# Shaping a nanobody against a SnoaL-like protein

The target is a SnoaL-like domain-containing protein from Myxococcota. The site covers its N-terminal tail, its first helices and a neighbouring strand.

Target sequence: MTTDPKSIALAYIDACGRKDLDAVAPLLAQDMRFVGPGNTLTGSKPYLAVLRRLGPVWERSDVKKVFTDGADVCVIYDFVTPTAGSVPIVEWLRVAGGRIVSVTLFFDRVAFKPASDELARRAGS

Starting nanobody: EVQLVESGGGLVQAGGSLRLSCVASGITDITGGRAWYRQPPGNERDWVATIVNDYTSYADSVKGRFTVSRDNAKNTLYLQMNSLEPEDTATYYCWDYDNRIWGQGTLVTVSS

Predicted structure:
């Protein structure tokens, strides 16, 4: 018995916005795929590492709209940062077997640049 | 029409226990994800606990003291609150992720 895709996706966005990776991990399929601007990852473990690194710039996520089509969930939210302000994100999730099997992000990289620069400084690039 | 109704709040002494209930109506998918939030007086609404699939998660401030559970046959979400502290004083709200709706809330007051 599994929770529907919309609930899975929204619980995931909520947990990410709280930076609660222990709550995120059970919602992800081990072999999930992530696709974002300039980045592609396979596996929940490397994806969780990326989410952990986002912590310093991740104040909260403010959900604006949700669309669903079967296993597909599209969440439009504002990613709120101290360095780049509020950056609109479109996040397309696919859910199977009660777990997220793919995440695709769409956002304006120019608007996000102050936050991405901060993350680069922290990584010692 | 989808509705969530919380109950079970009240006045309790520190160290005591309460069990909150949230009865859902108009929801056809009774396995949808649910959560408890609380709003302390004069403060923003804070997350307390979530139940999705068989997984539960809790805010650090309530871990070990609060337990979220559900009875799908009754379409009811529960929050068992033990070892209550004055800092737990708040209006407690039920949240349904699918419909993105709140209940009306139930007030819990913990006296020292």
């Amino acid at each position: 018995m599994t929770t529907d895709p919309k609930s899975i996706a929204l619980a995931y966005i909520d947990a990410c916005g709280r930076k609660d990776l222990d709550a995120v991990a059970p919602l992800l399929a081990q072999d999930m795929r992530f696709v974002g601007p300039g980045n592609t990852l396979t596996g929940s473990k490397p994806y969780l590492a990326v989410l952990r690194r986002l912590g310093p710039v991740w104040e909260r996520s403010d959900v604006k709209k949700v669309f669903t089509d079967g296993a597909d969930v599209c969440v439009i939210y504002d990613f709120v940062t101290p360095t780049a302000g509020s950056v609109p994100i479109v996040e397309w999730l696919r859910v199977a077997g009660g777990r997220i099997v793919s995440v695709t992000l769409f956002f304006d990289r120019v608007a996000f640049k102050p936050a991405s620069d901060e993350l680069a400084r922290r990584a010692g690039s | 029409e989808v509705q969530l109704v919380e109950s079970g709040g009240g006045l309790v002494q520190a160290g005591g226990s309460l069990r909150l209930s949230c009865v859902a109506s108009g929801i056809t998918d009774i396995t949808g994800g649910r959560a408890w939030y609380r709003q302390p007086p004069g403060n923003e609404r804070d997350w307390v606990a979530t139940i999705v699939n068989d997984y539960t998660s809790y805010a650090d401030s309530v871990k070990g003291r609060f337990t979220v559970s559900r009875d799908n046959a009754k379409n009811t979400l529960y929050l068992q609150m033990n070892s209550l502290e004055p800092e737990d004083t708040a209006t407690y709200y039920c949240w349904d992720y699918d419909n993105r709706i709140w209940g009306q809330g139930t007030l819990v007051t913990v006296s020292s």

All structures and outcomes here are computed, with no affinity measured. Numbering runs sequentially along each chain, without an antibody scheme. Every change is made in the binder, and each variant is built on and compared with the current lead, initially the starting nanobody.

## The CDR loops and the target's N-terminal region

What happens with D29H and G33L together, where D29 lies near the target's like-charged D4 and the G33 backbone hydrogen-bonds to target S7? The variant comes out far behind in the prediction, with no reliable placement. Leucine may crowd the helix, but the two changes cannot be separated.

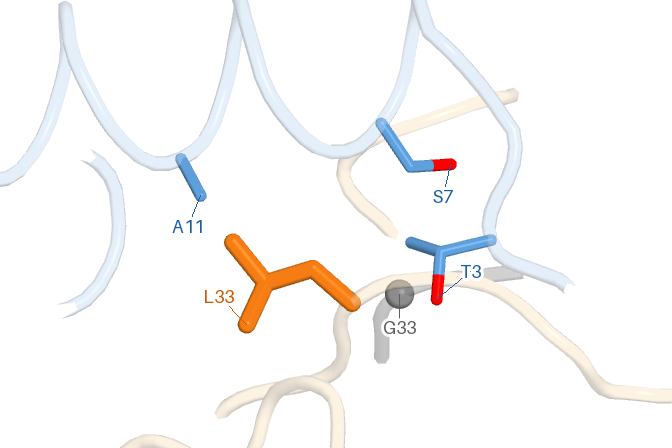
G33L, with the old residue gray, the new one orange, and target T3, S7 and A11 blue. Each close-up shows one of several predicted models, with close polar atoms joined by dashes; only those that persist from model to model count as bonds in the text.

How does S57A fare, at a CDR2 serine that only grazes target A23? It is far inferior by the score. The binding mode becomes uncertain, which so light a contact does not explain.

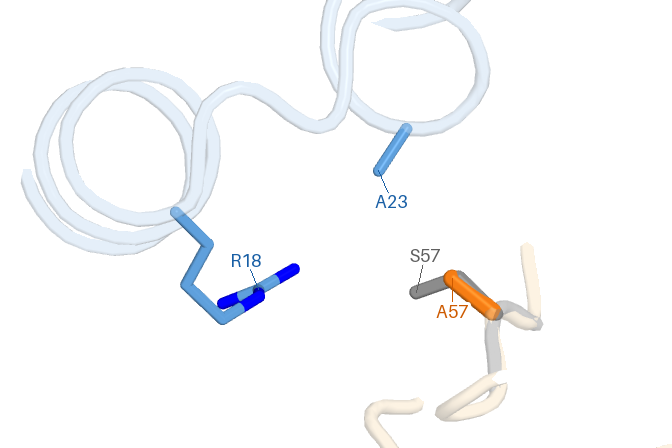
S57A overlaid on the earlier pose, beside target R18 and A23.

What about Y97L in CDR3, where tyrosine rests against target S7, L10, A11 and D14 and hydrogen-bonds to D14? The prediction puts it far behind, without a dependable pose. Leucine keeps hydrophobic character but probably cannot replace the broad ring and its hydroxyl.

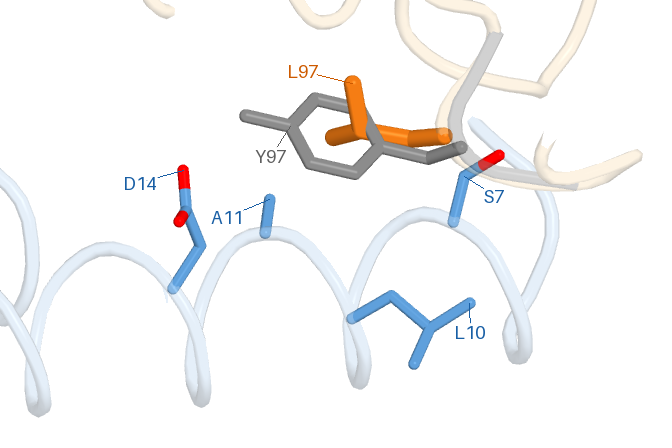
Y97L overlaid on the earlier pose, beside target S7, L10, A11 and D14.

CDR1's T31 lies against target M1 and makes a backbone hydrogen bond to target T3, so what does T31I do? This variant is far inferior by the score and cannot be placed confidently. The larger, nonpolar isoleucine may disturb the loop's fit against the tail.

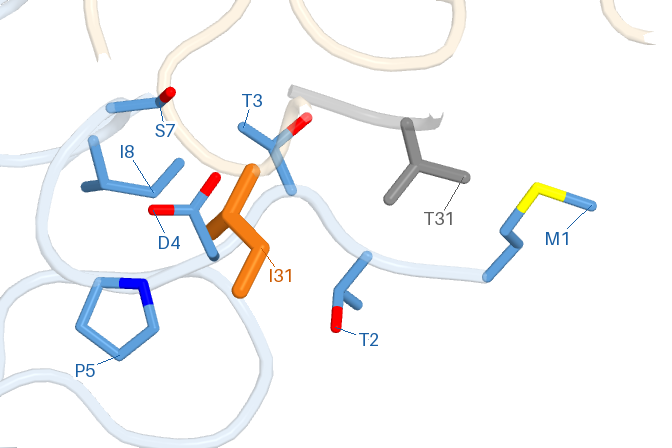
T31I overlaid on the earlier pose, near target M1, T2 and T3.

What follows from G32E, at a CDR1 glycine that brushes target T3, D4 and S7? It comes out far behind in the prediction, and no clear pose emerges. Glutamate plausibly adds bulk in a tight space and negative charge near D4.

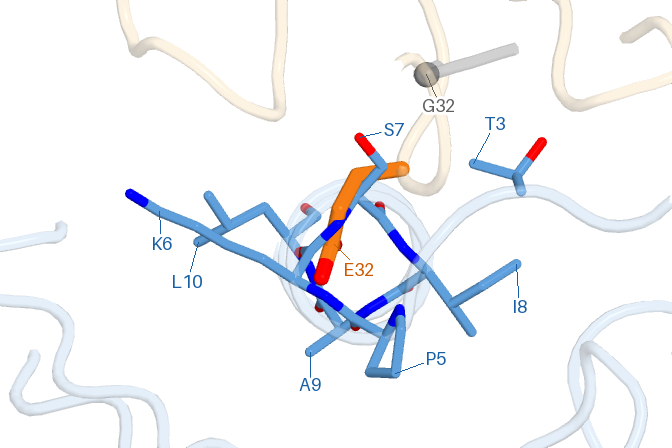
G32E overlaid on the earlier pose, near target T3, K6 and S7.

How does Y55D compare, given that this CDR2 tyrosine leans on target P26 and hydrogen-bonds to the backbone of target D22? By the score it is far inferior, with its placement unresolved. Aspartate may be too short to cover P26 and may be repelled by D22.

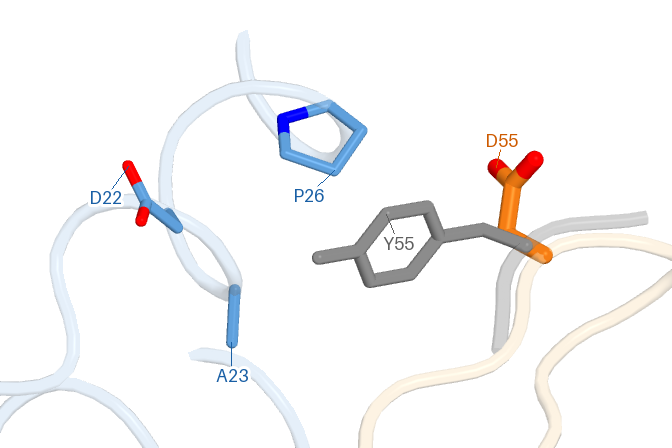
Y55D overlaid on the earlier pose, beside target D22, A23 and P26.

## The face of the first helix

What does G33P do where the binder's backbone hydrogen-bonds to target S7? The variant falls far behind in the prediction and lacks a trustworthy pose. Proline has no amide hydrogen and restricts the backbone, either of which could disrupt that bond.

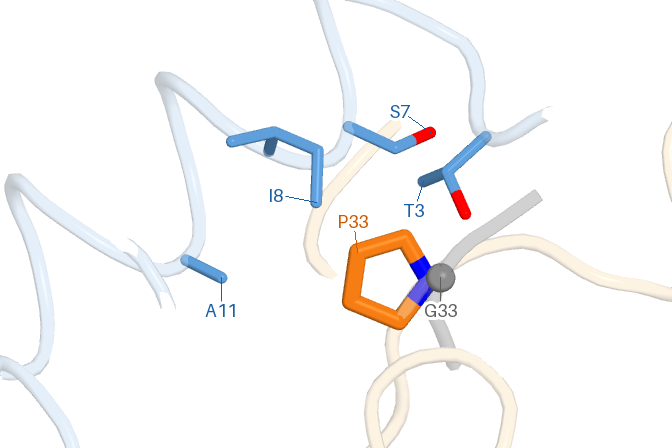
G33P beside target T3, S7, I8 and A11.

And G33A, at the same glycine bonded to target S7? It comes out ahead in the prediction and becomes the current lead. A33 keeps the backbone bond and now presses against S7, while binder Y97 stops doing so. A methyl group seems to fill a small gap.

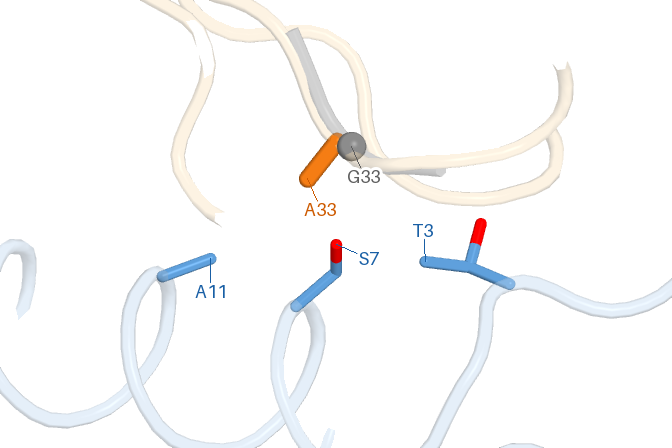
G33A beside target T3, S7 and A11.

What if G32L, at the glycine skimming target T3, D4 and S7, accompanies Y97T, at the ring covering target L10, A11 and D14? The pair is far inferior by the score, giving no convincing complex. Crowding at 32, loss of the ring and its D14 bond, or both could be responsible.

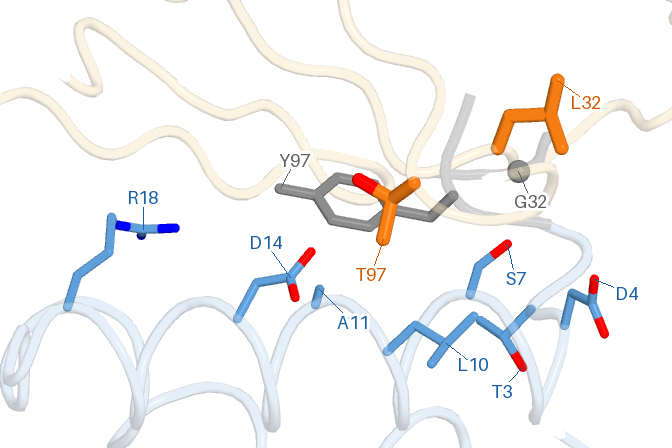
G32L and Y97T, with target residues including T3, S7, L10 and D14.

How does Y97V fare alone, replacing that same tyrosine hydrogen-bonded to target D14? It lands far behind in the prediction, its pose in doubt. Valine offers no side-chain hydrogen bond and probably reaches too little of the helix.

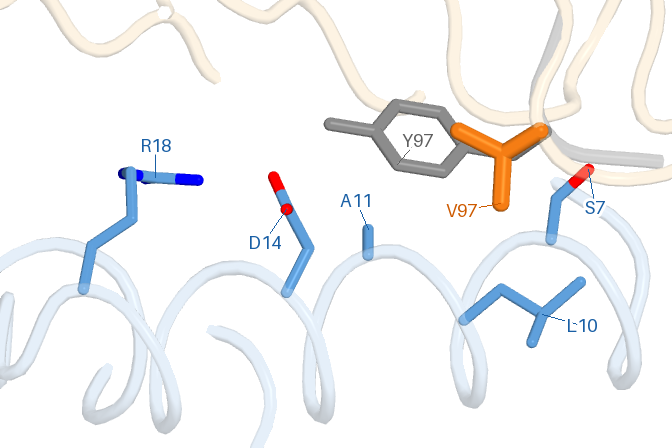
Y97V overlaid on the earlier pose, near target L10, A11 and D14.

## CDR2 and the second helix

In the current lead, Y55 touches target P26 and hydrogen-bonds to target R99, so what comes of Y55Q? It is superior by the score and is carried forward with A33. Q55 retains the P26 contact without the hydrogen bond. A ring thus appears unnecessary, and glutamine is longer than aspartate and uncharged, but the contacts do not explain the gain.

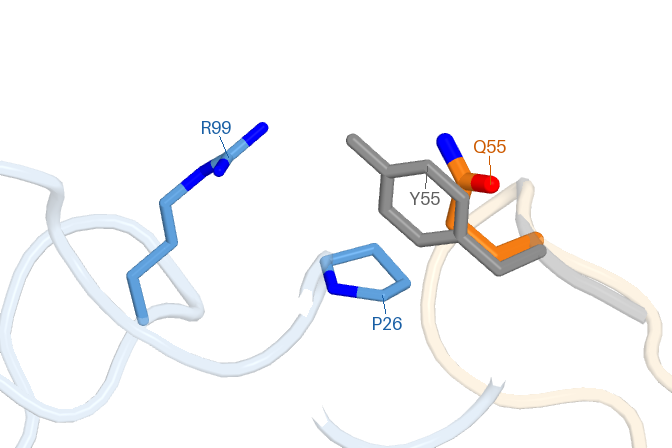
Y55Q beside target P26 and R99.

What does S57A do in this new background, where the serine lightly meets target R18 and A23? Again it comes out far behind in the prediction, with no reliable placement. The hydroxyl may support the binder's own structure, although the contacts cannot establish that.

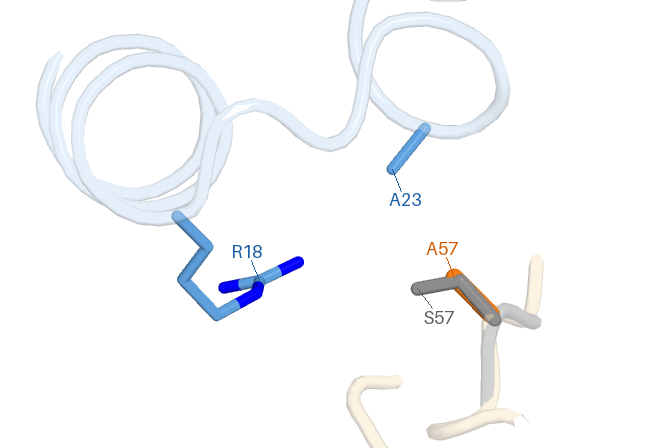
S57A overlaid on the current lead's pose, beside target R18 and A23.

## CDR3 between helix and strand

What happens when I30V, at a CDR1 residue with no persistent target contact, joins D98G, at an aspartate that sits near target D4, hydrogen-bonds to target S7 and bonds through its backbone to target K6? The variant comes out ahead in the prediction, and both changes enter the current lead.

V30 still makes no lasting contact, and binder G98 keeps only the K6 bond. Binder D29 gains a hydrogen bond to the backbone of target D4, while binder V52 loses its packing against target T3. Relief of repulsion from D4 may outweigh the lost S7 bonds, but neither change is tested alone.

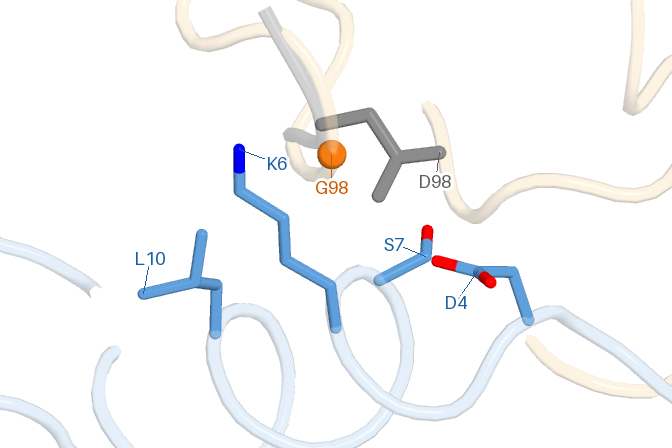
D98G beside target D4, K6, S7 and L10.

What about R100I, where arginine lies along target L10 and V63 and hydrogen-bonds to the V63 backbone? It is inferior by the score. I100 touches target K6 and L10 but no longer V63, and binder T31 loses its packing against target M1. Arginine's length and polar tip probably tie CDR3 to the strand.

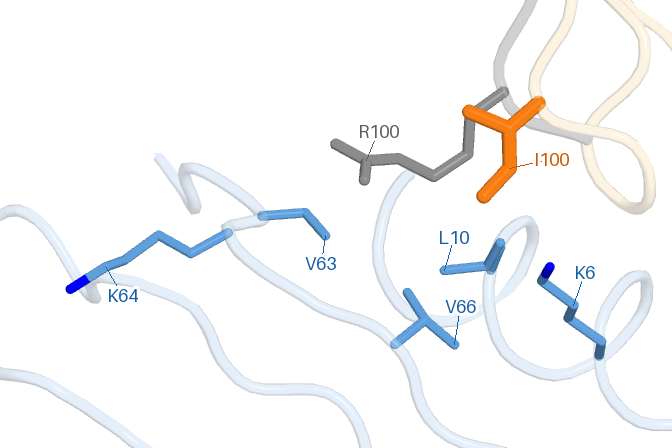
R100I near target K6, L10 and V63.

## Around the tail and first helix

How does A33D fare, where alanine nestles against target S7 and bonds to it through the backbone? The prediction leaves it far behind, with no settled pose. A space that suits a methyl group is probably too tight for a carboxylate, which is also costly to shield from water.

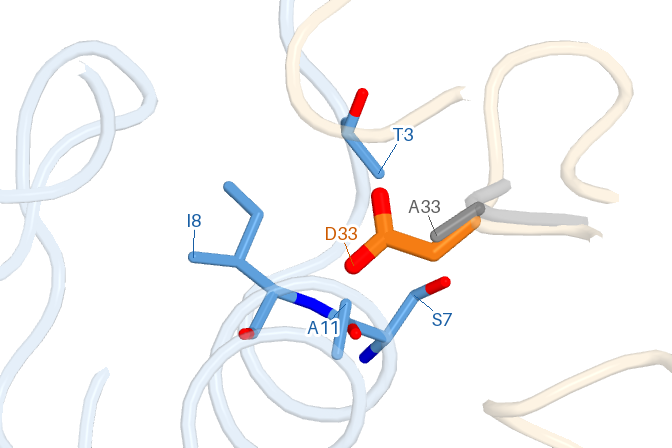
A33D overlaid on the earlier pose, beside target T3, S7, I8 and A11.

What results from G32T with A33Q, where glycine grazes target T3 and S7 and alanine sits against S7? This pair is far inferior by the score, and its placement is uncertain. Both changes add bulk near the helix, so either might push CDR1 away.

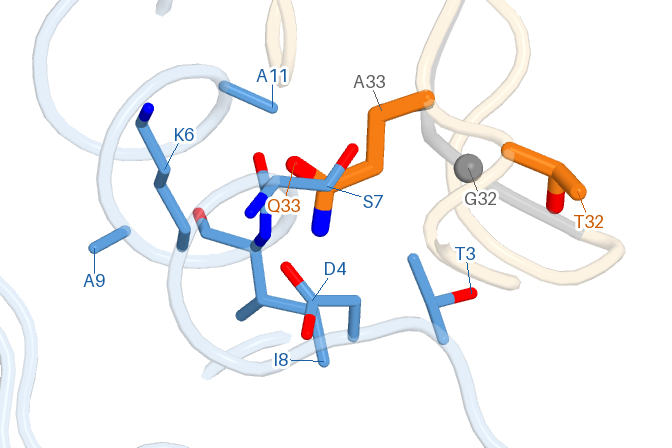
G32T and A33Q overlaid on the earlier pose, near target T3, S7 and A11.

CDR2's N53 hydrogen-bonds to target T3 and the backbone of target G98, so what does N53S do? It comes out far behind in the prediction. The nanobody adopts a different pose, in which S53 has no consistent target contact. Serine is probably too short to bridge the tail and that loop.

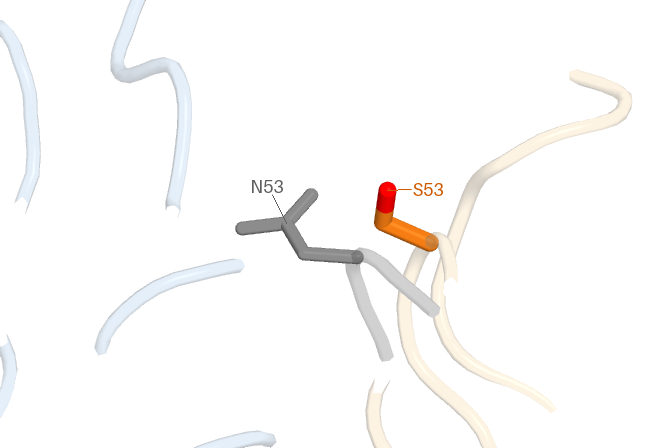
N53S with the old binder overlaid on the new pose, and no target residue near enough to draw.

How does Y97H compare, with another ring replacing the tyrosine that covers target L10 and A11 and bonds to target D14? By the score it is far inferior, yielding no dependable pose. Histidine can form hydrogen bonds but, like the other replacements here, probably lacks tyrosine's reach.

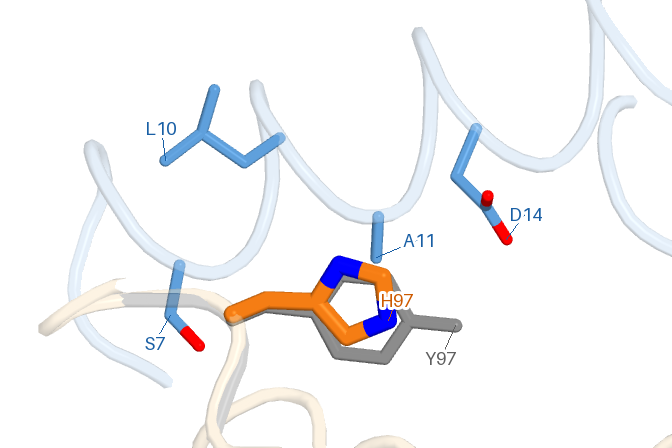
Y97H overlaid on the earlier pose, beside target S7, L10, A11 and D14.

## The whole interface

The best design carries I30V, G33A, Y55Q and D98G. It comes out far ahead of the start in the prediction, with a confidently modelled interface.

Final sequence: EVQLVESGGGLVQAGGSLRLSCVASGITDVTGARAWYRQPPGNERDWVATIVNDQTSYADSVKGRFTVSRDNAKNTLYLQMNSLEPEDTATYYCWDYGNRIWGQGTLVTVSS

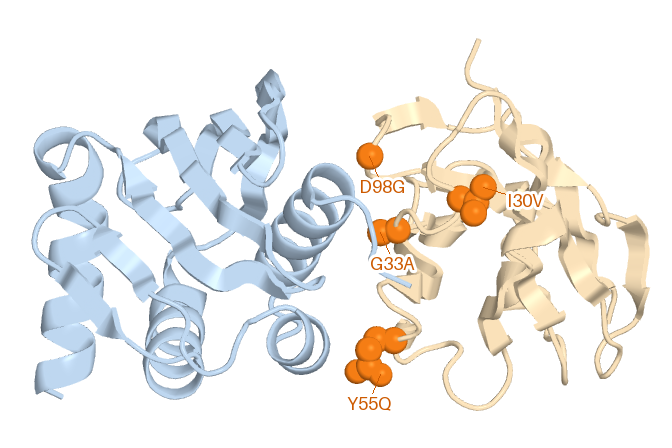
The final complex, with the target pale blue, the binder pale orange and the changed side chains as orange spheres.

Along the target's first helix, the predictions favor tyrosine at binder position 97, covering L10 and A11 and hydrogen-bonding to D14. Framework Y37 and W47 meet target D14 and R18, though neither is varied. In CDR1 they favor threonine at 31 against the tail, glycine at 32 and a small alanine at 33 against target S7.

Around that core, they favor polar side chains with enough reach: binder N53 bridging target T3 and G98, Q55 against target P26, and R100 extending to the backbone of target V63. Serine is preferred at 57 for unclear reasons, and glycine at 98 is favored at least alongside V30.

The predictions argue against bulk or charge at 32 and 33, proline at 33, isoleucine at 31, aspartate at 55, and shorter side chains at 53, 97 and 100.